Antibody Fv edits against AmpR

The target is the HTH-type transcriptional activator AmpR from Enterobacteriaceae, possibly just one domain of it.

Target sequence (residues carry no prefix): MSKRLPPLNALRVFDAAARHLSFTRAAEELFVTQAAVSHQIKSLEDFLGLKLFRRRNRSLLLTEEGQSYFLDIKEIFFAINRRDA

Starting Fv (heavy chain H:, light chain L:, each numbered sequentially): VH: EVQLQQSGAELVKPGASVKLSCKASGYTFTESRMHWVKQRPGQGLEWIGLIYAISGNAYYNEKFKTRATLTVDKSSSTAYMQLSSLTSEDSAVYYCARQKLLPLPYGMDVWGTGTTVTVSS VL: QIVLTQSPALMAASPGEKVTITCSVSSSVSSSFLHWYQQKSETSPKPWIYGASNLASGVPIRFSGSGSGTSYSLTISSLEAEDAATYYCQQYSSSSYTFGGGTKLEIK

Folding the sequences together gives this model.
């Protein structure tokens, strides 16, 4: 598998987590545990070498990097769906 | 070799519109976003906007939002910028520049040759 | 609105000298999204440094970048004649791409 592409599952987890701003609600949507979501997000952050989320007063927020990446992820999922169609 | 070839110089009158092209080669056009950048003579670089090649979704600098339109033609791997209601302040070189989406968007890594637009009455 | 202020706007230095160009950002930005471009007369800009400190392909190792938050710099450890150019910093924050005003570097 190419080092240049993040795992597709990690990108799907990130998309859900960014939309909900909640690992618990992302886990509910994806039919996985919150721990699995957290681990996938950490794995993605380690792969990228940057933080995508931060906490403020118990709220989950996107970092500046996370906001930028979220915009690009929407286009990546559009491209993947179009390739499958 | 990755290349962005831009259309030739334009001489236009105030109030007119111009449509500039940027043809991509040497890479998969739909796996990137394309930026447009203005540079007036003797001045710095000014970001106009970007477009995602796969979707055609475009995002603009507010300064240009009402006058600039970014489009793509995926079948020809070509990006376009139309700029309307031209004034002398629009006389500049206009660059297209590619930015890859994956794994990370590392700056604008390939720049086009530039198109000179001269607005004169 | 993020403003990038480059200093100096114009400088001249002799071959072999150490050169430092600064980019001051009006509010803190991620170093991952702070980039530098080199532009020579009559040519398109070229990627030079990305993510504040990573050299683009083909950039000589005498170049380095550093910084975080609101203060970034590009350093040339020993100036060579071919380094004469204008250098631009550029950032992405809050869905906005902004360039610095440029630093024109001339050889004495």
């Amino acid at each position: 598998m190419s080092k240049r592409l993040p795992p597709l599952n990690a990108l799907r987890v990130f998309d859900a987590a960014a939309r909900h701003l909640s690992f618990t609600r992302a886990a509910e949507e994806l039919f996985v545990t919150q721990a699995a979501v957290s681990h996938q997000i950490k794995s993605l952050e380690d792969f990228l070498g940057l933080k995508l989320f931060r906490r403020r007063n118990r709220s989950l927020l996107l970092t500046e990097e996370g906001q930028s990446y979220f915009l690009d992820i929407k286009e990546i999922f559009f491209a993947i769906n179009r390739r499958d169609a | 070799e990755v290349q962005l070839q831009q259309s030739g110089a334009e001489l236009v009158k105030p109030g007119a519109s111009v449509k500039l092209s940027c043809k991509a080669s040497g890479y998969t056009f739909t796996e990137s976003r394309m930026h447009w950048v203005k540079q007036r003579p003797g001045q710095g670089l000014e970001w106009i906007g970007l477009i995602y090649a796969i979707s055609g979704n475009a995002y603009y600098n507010e300064k240009f939002k009402t006058r600039a339109t970014l489009t793509v033609d995926k079948s020809s791997s070509t990006a376009y910028m139309q700029l309307s209601s031209l004034t002398s302040e629009d006389s500049a070189v206009y660059y297209c520049a590619r930015q890859k989406l994956l794994p990370l968007p590392y700056g604008m890594d390939v720049w086009g040759t530039g198109t000179t637009v001269t607005v004169s009455s | 609105q993020i403003v990038l202020t480059q200093s100096p706007a114009l400088m001249a230095a002799s071959p072999g000298e150490k050169v430092t160009i600064t980019c001051s950002v009006s509010s803190s930005v991620s170093s991952s999204f702070l980039h530098w471009y080199q532009q020579k007369s009559e040519t398109s800009p070229k990627p030079w440094i990305y993510g504040a400190s990573n050299l683009a392909s083909g950039v000589p190792i005498r170049f380095s970048g550093s910084g975080s938050g609101t203060s970034y710099s590009l350093t040339i450890s020993s100036l060579e004649a071919e380094d004469a150019a204008t250098y631009y910093c550029q950032q992405y924050s809050s869905s906005s791409y902004t360039f610095g005003g440029g630093t024109k570097l001339e050889i004495k």

All structures and binding outcomes here are computational estimates, and none has been measured.

As a result of H:Y52I, in CDR-H2, the first mutant is predicted to lose affinity relative to the starting Fv. The tyrosine lies against L71, D72 and E75 on a target helix and hydrogen bonds to D72. Isoleucine has neither the broad ring nor the hydroxyl, which may explain the loss, though the mutant cannot be placed reliably enough to read its contacts. The starting Fv remains the current lead.

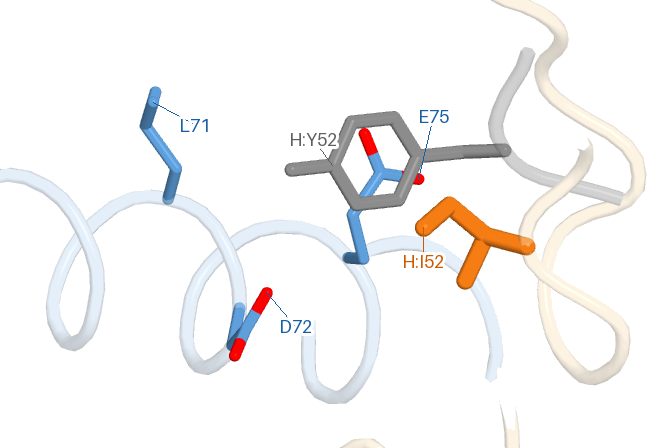
H:Y52I beside target L71, D72 and E75, with the old side chain gray, the new one orange and target residues blue. Dashes in these pictures mark polar contacts in a single prediction; the text goes by what most predictions agree on, which may be fewer bonds.

With H:Y59F installed in CDR-H2, the binder is expected to be about equivalent to the current lead. The tyrosine touches L71, whereas phenylalanine, which lacks only the hydroxyl, makes no consistent contact with the target. That contact therefore seems to contribute little. The edit is not kept.

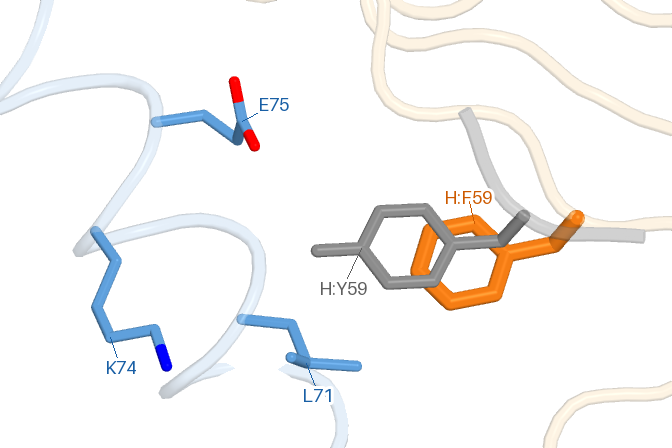
H:Y59F with target L71, K74 and E75.

Our model suggests that H:I54E in CDR-H2 and L:F33H in CDR-L1 together hinder recognition of the target. H:I54 rests on A79, and L:F33 covers E64, E65 and S68. The mutant has no trustworthy pose. Both edits make a hydrophobic contact residue more polar, and the glutamate could also be repelled by nearby E75, but their effects cannot be separated. Both are dropped.

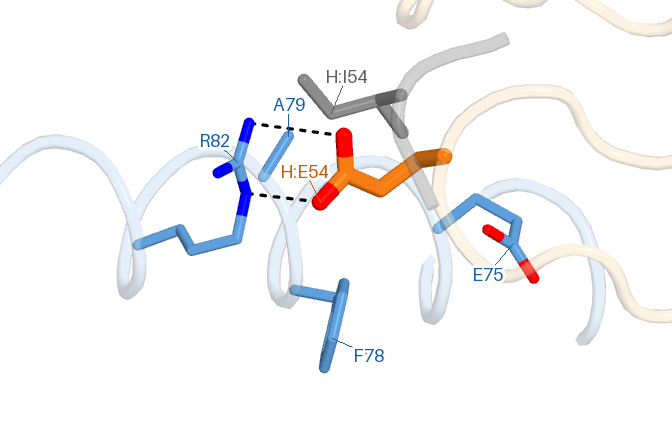
H:I54E with target E75, F78, A79 and R82.

Following H:Y52H and H:Y59L, predicted binding is greatly reduced. The two tyrosines both touch L71 in the current lead, and without them the model finds no convincing placement. Histidine is aromatic but shorter than tyrosine, so it may fail to reach D72. The earlier single edits make position 52 the likelier cause, although this pair does not isolate it. The current lead stands.

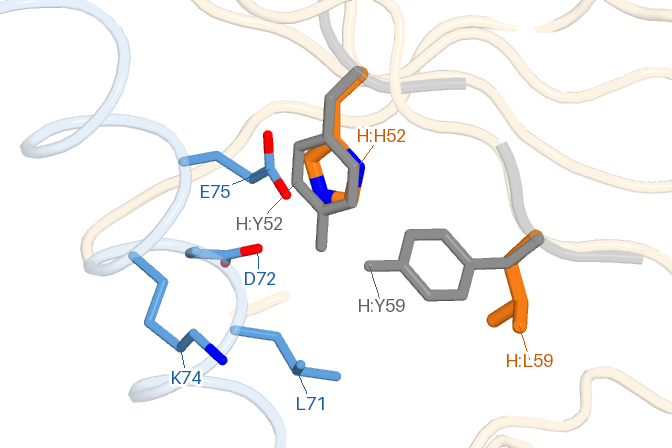
H:Y52H and H:Y59L with target L71, D72, K74 and E75.

Probably, H:P105Y in CDR-H3 leaves the binder holding the target about as tightly as before, according to the model. The proline has no persistent contact. Tyrosine reaches K3 and L50 and hydrogen bonds to K3, while neighboring H:L104 picks up S68. The contacts do not explain why these additions bring no clear benefit. The edit is set aside.

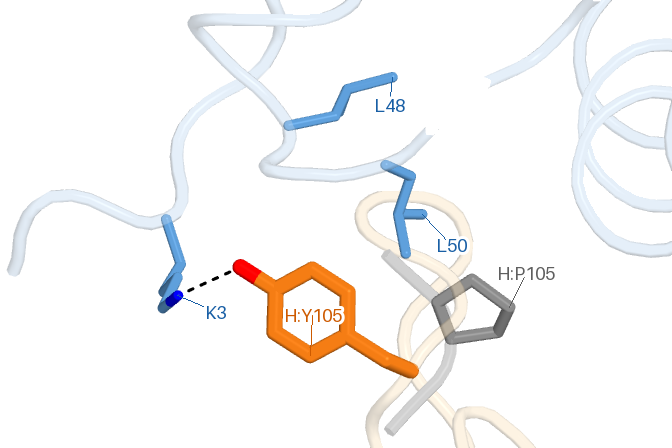
H:P105Y with target K3, L48 and L50, the old binder laid onto the new pose.

Once H:R33Y is in CDR-H1, predicted affinity is much lower. The arginine forms a salt bridge with D72, the same aspartate that accepts a hydrogen bond from H:Y52. Tyrosine can donate a hydrogen bond but cannot balance a negative charge, and the mutant's pose is uncertain. This points to the charge pair as an anchor of the interface, and the current lead keeps its arginine.

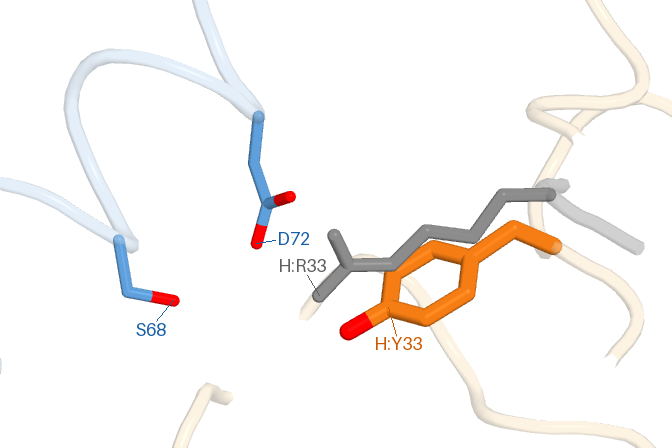
H:R33Y with target S68 and D72.

As a result of H:S55I in CDR-H2 and L:S93F in CDR-L3, the binder loses affinity in the prediction. H:S55 hydrogen bonds to E75 and touches F78, while the isoleucine sits against F78 and A79 without that bond. L:S93 hydrogen bonds to E64, which the phenylalanine merely leans on. H:L104 also loses L50. Both edits take a hydroxyl away from a carboxylate, a cost that extra nonpolar surface apparently fails to repay. Neither is kept.

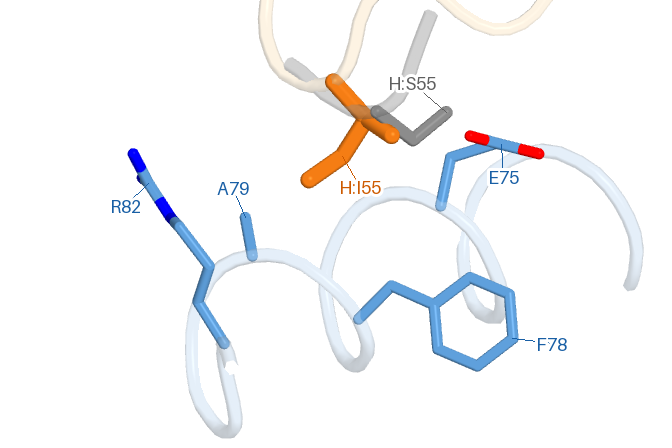
H:S55I with target E75, F78, A79 and R82.

With H:L104G in CDR-H3 and L:F33D in CDR-L1 installed, the mutant is modelled as a far inferior binder. H:L104 nestles against L48, L50 and Y69, and glycine has no side chain to fill that space. Aspartate at L:33 brings a negative charge to where the ring meets E64 and E65. Either change could be damaging, and no dependable pose emerges to tell them apart. Both are discarded.

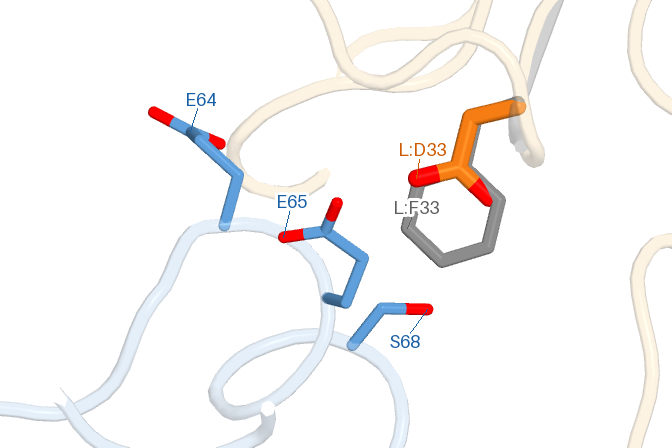
L:F33D with target E64, E65 and S68, the mutant laid onto the earlier design's pose.

Our model suggests that H:R33I, combined with L:S94D in CDR-L3, severely hinders recognition. Isoleucine cannot form the salt bridge to D72. L:S94 makes a backbone hydrogen bond with E64, so aspartate there sets one acid near another. The complex is too uncertain to show new contacts. The result agrees with H:R33Y, and since losing the arginine may be enough to explain it, it says little about L:S94D. The current lead is unchanged.

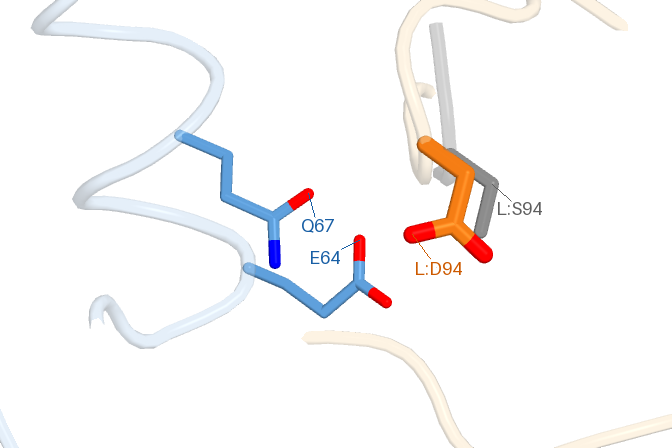
L:S94D with target E64 and Q67, the mutant laid onto the earlier design's pose.

Following L:S30R in CDR-L1, computed binding is essentially unaltered. The serine hydrogen bonds to E65, while arginine lies along E64 and E65 and forms a salt bridge with E65. The charge suits this acidic patch, but the cost of ordering and desolvating a long side chain may cancel the gain over a short hydrogen bond. The edit is not adopted.

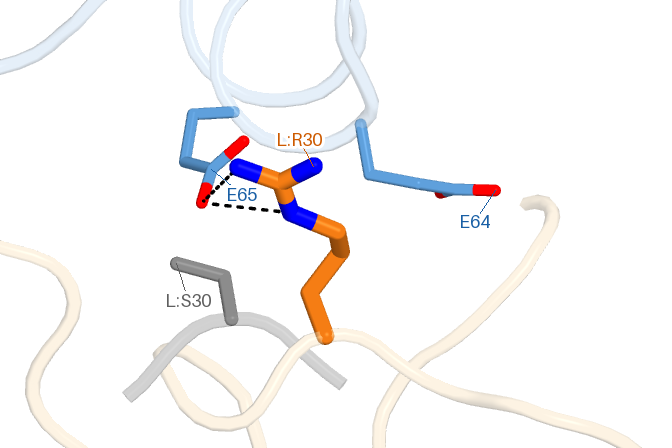
L:S30R with target E64 and E65.

H:Y59S probably leaves the binder gripping the target about as tightly, by the model's estimate. Serine gives up the tyrosine's contact with L71 and makes no stable one of its own. Elsewhere, H:P103 gains a contact with F47 and a backbone hydrogen bond to Y69. Together with H:Y59F, this suggests that position 59 tolerates quite different sizes. The current lead stays as it is.

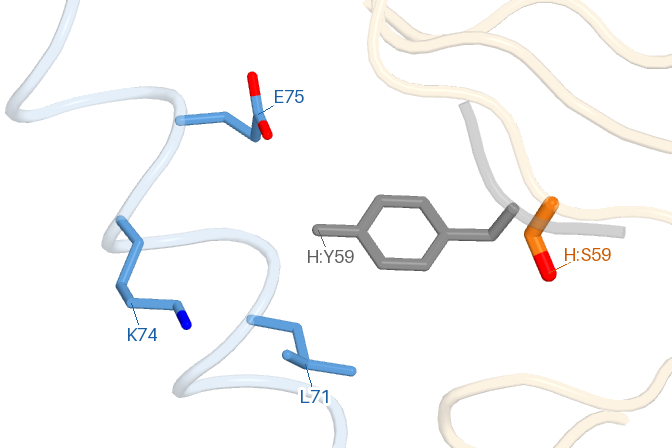
H:Y59S with target L71, K74 and E75.

Once H:Y106F in CDR-H3 and L:F33L are in the sequence, affinity is predicted to be higher. Neither residue at H:106 has a lasting target contact. Leucine at L:33 keeps the phenylalanine's contacts with E64 and E65 but lets go of S68. In CDR-H2, H:I54 gains I76 and H:Y59 gains E75. A smaller nonpolar side chain may let the Fv settle better on the helix, but the lost hydroxyl at H:106 could act indirectly, so neither edit can take the credit alone. This mutant becomes the current lead.

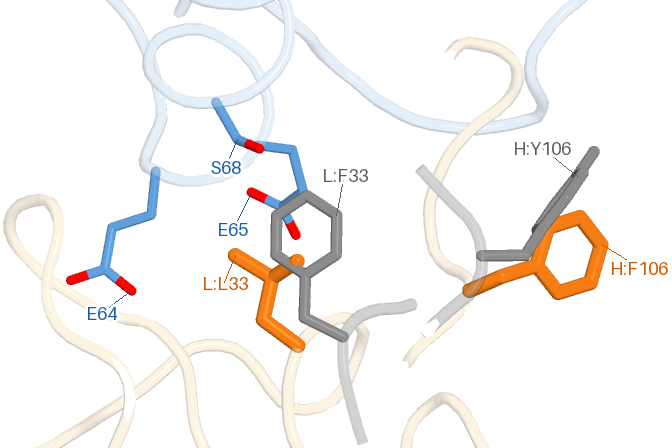
L:F33L and H:Y106F with target E64, E65 and S68.

As a result of H:P103M in CDR-H3, the predicted gain in affinity over the current lead is large. The proline touches K3, and methionine lies against R4 instead. Next door, H:L102 gains both a close contact and a backbone hydrogen bond with D72, while L:S32 loses its packing against E65. Replacing proline frees the backbone and restores an amide hydrogen, so the benefit may come from a better-seated loop as much as from the new side chain. The edit joins the previous pair in the current lead.

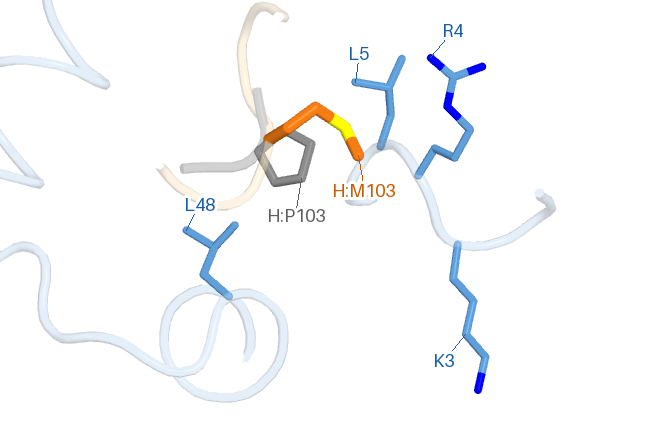
H:P103M with target K3, R4, L5 and L48.

With L:S30A and L:L33Y installed, the binder is expected to be greatly inferior. Alanine loses the serine's hydrogen bond to E65 and only grazes E64 and E65. Tyrosine shifts the contact at L:33 from E64 and E65 to E65 and S68, and hydrogen bonds to S68. H:R33 meanwhile loses its bond to the S68 backbone. H:S55 gains a backbone hydrogen bond with R82, but framework H:K74 comes near that same positive residue. The lost hydroxyl, the bulkier ring or both may unsettle the fit. Neither edit is retained.

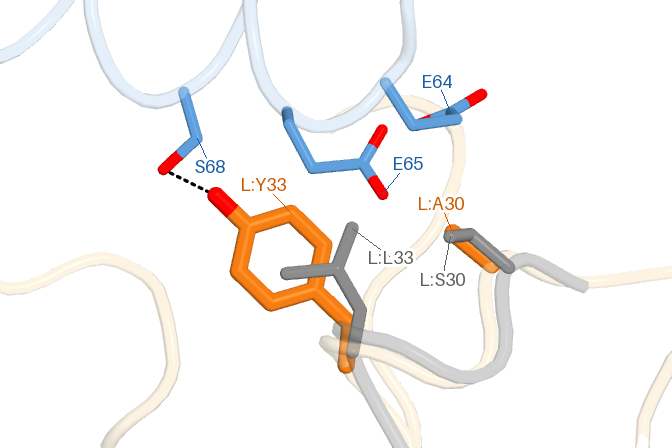
L:L33Y and L:S30A with target E64, E65 and S68.

Our model suggests that H:L102A in CDR-H3 hinders recognition. Leucine fits against Y69, D72, I73 and I76. Alanine keeps the backbone hydrogen bond to D72 and adds one to Y69, but its side chain reaches only Y69. H:M103 and H:F106 pick up L5 and L50, while H:N57 and H:Y59 lose contacts along the helix. Backbone bonds apparently cannot make up for leaving the hydrophobic surface at I73 and I76 uncovered. The leucine stays.

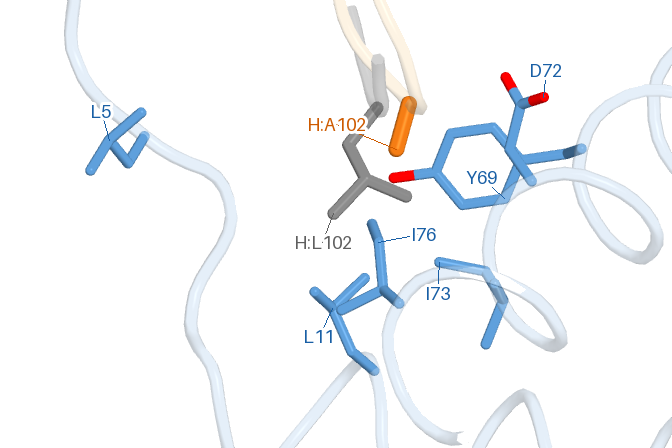
H:L102A with target L5, L11, Y69, D72, I73 and I76.

Following H:E31L in CDR-H1, predicted binding is much the same. Neither glutamate nor leucine engages the target consistently, which likely explains why exchanging a charge for a hydrophobic group matters so little here. The edit is not carried forward.

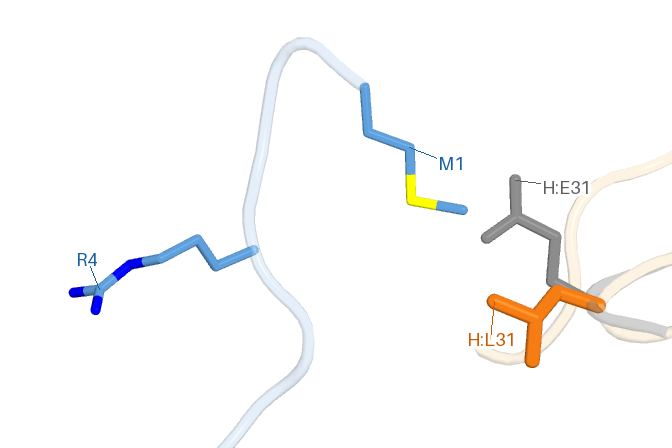
H:E31L with target M1 and R4.

Probably, H:Y52S leaves the binder far more loosely bound, as the model has it. Serine touches and hydrogen bonds to E75 but loses the tyrosine's hold on L71 and D72. H:I54 gains E75, while H:N57 no longer lies against it and H:R33 loses its hydrogen bonds to S68. A hydroxyl alone is evidently insufficient. With the isoleucine and histidine results, this suggests that the site needs both tyrosine's ring and the reach of its hydroxyl. The edit is dropped.

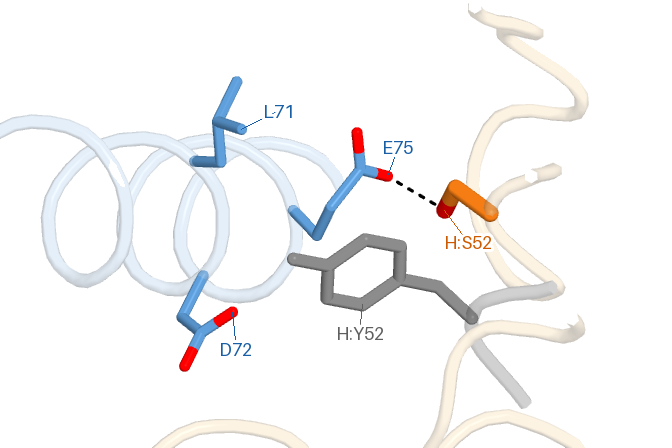
H:Y52S with target L71, D72 and E75.

The best design overall carries H:P103M, H:Y106F and L:F33L. It has a confidently modelled interface and is predicted to bind far better than the starting Fv.

Final Fv: VH: EVQLQQSGAELVKPGASVKLSCKASGYTFTESRMHWVKQRPGQGLEWIGLIYAISGNAYYNEKFKTRATLTVDKSSSTAYMQLSSLTSEDSAVYYCARQKLLMLPFGMDVWGTGTTVTVSS VL: QIVLTQSPALMAASPGEKVTITCSVSSSVSSSLLHWYQQKSETSPKPWIYGASNLASGVPIRFSGSGSGTSYSLTISSLEAEDAATYYCQQYSSSSYTFGGGTKLEIK

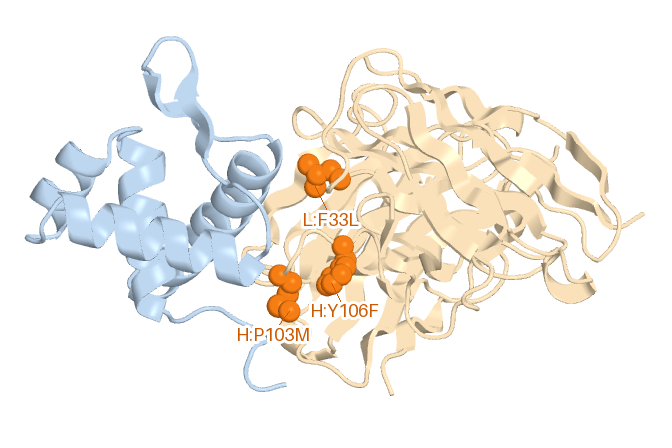
The final complex, with the target pale blue, the binder pale orange and side chains that differ from the start shown as orange spheres.

The predictions favor a binder that follows AmpR's acidic helical face from E64 to A79 and centers on D72. That aspartate is best met by arginine at H:33, which also hydrogen bonds to S68, by tyrosine at H:52, which spans L71 to E75, and by the backbone of H:102. Beside it, Y69, I73 and I76 call for a sizeable hydrophobic side chain such as H:L102, with H:L101 and H:I54 also covering I76. At H:103, methionine next to R4 is strongly preferred over proline.

The glutamates appear to suit small hydrogen-bonding partners: H:S55 and H:N57 at E75, L:S30 and L:S32 at E65, and the L:S94 backbone at E64. Leucine is the best-supported choice at L:33, although it arrives together with H:Y106F. H:31, H:59 and H:105 tolerate the single edits tried without a clear gain, as does L:30 with arginine.

The predictions argue most clearly against replacing H:R33 or H:Y52 and against shrinking H:L102. With less certainty, because the evidence comes from paired edits, they also disfavor adding acids near the target's glutamates, exchanging the serines that bond to them for nonpolar residues, and putting a polar side chain at L:33.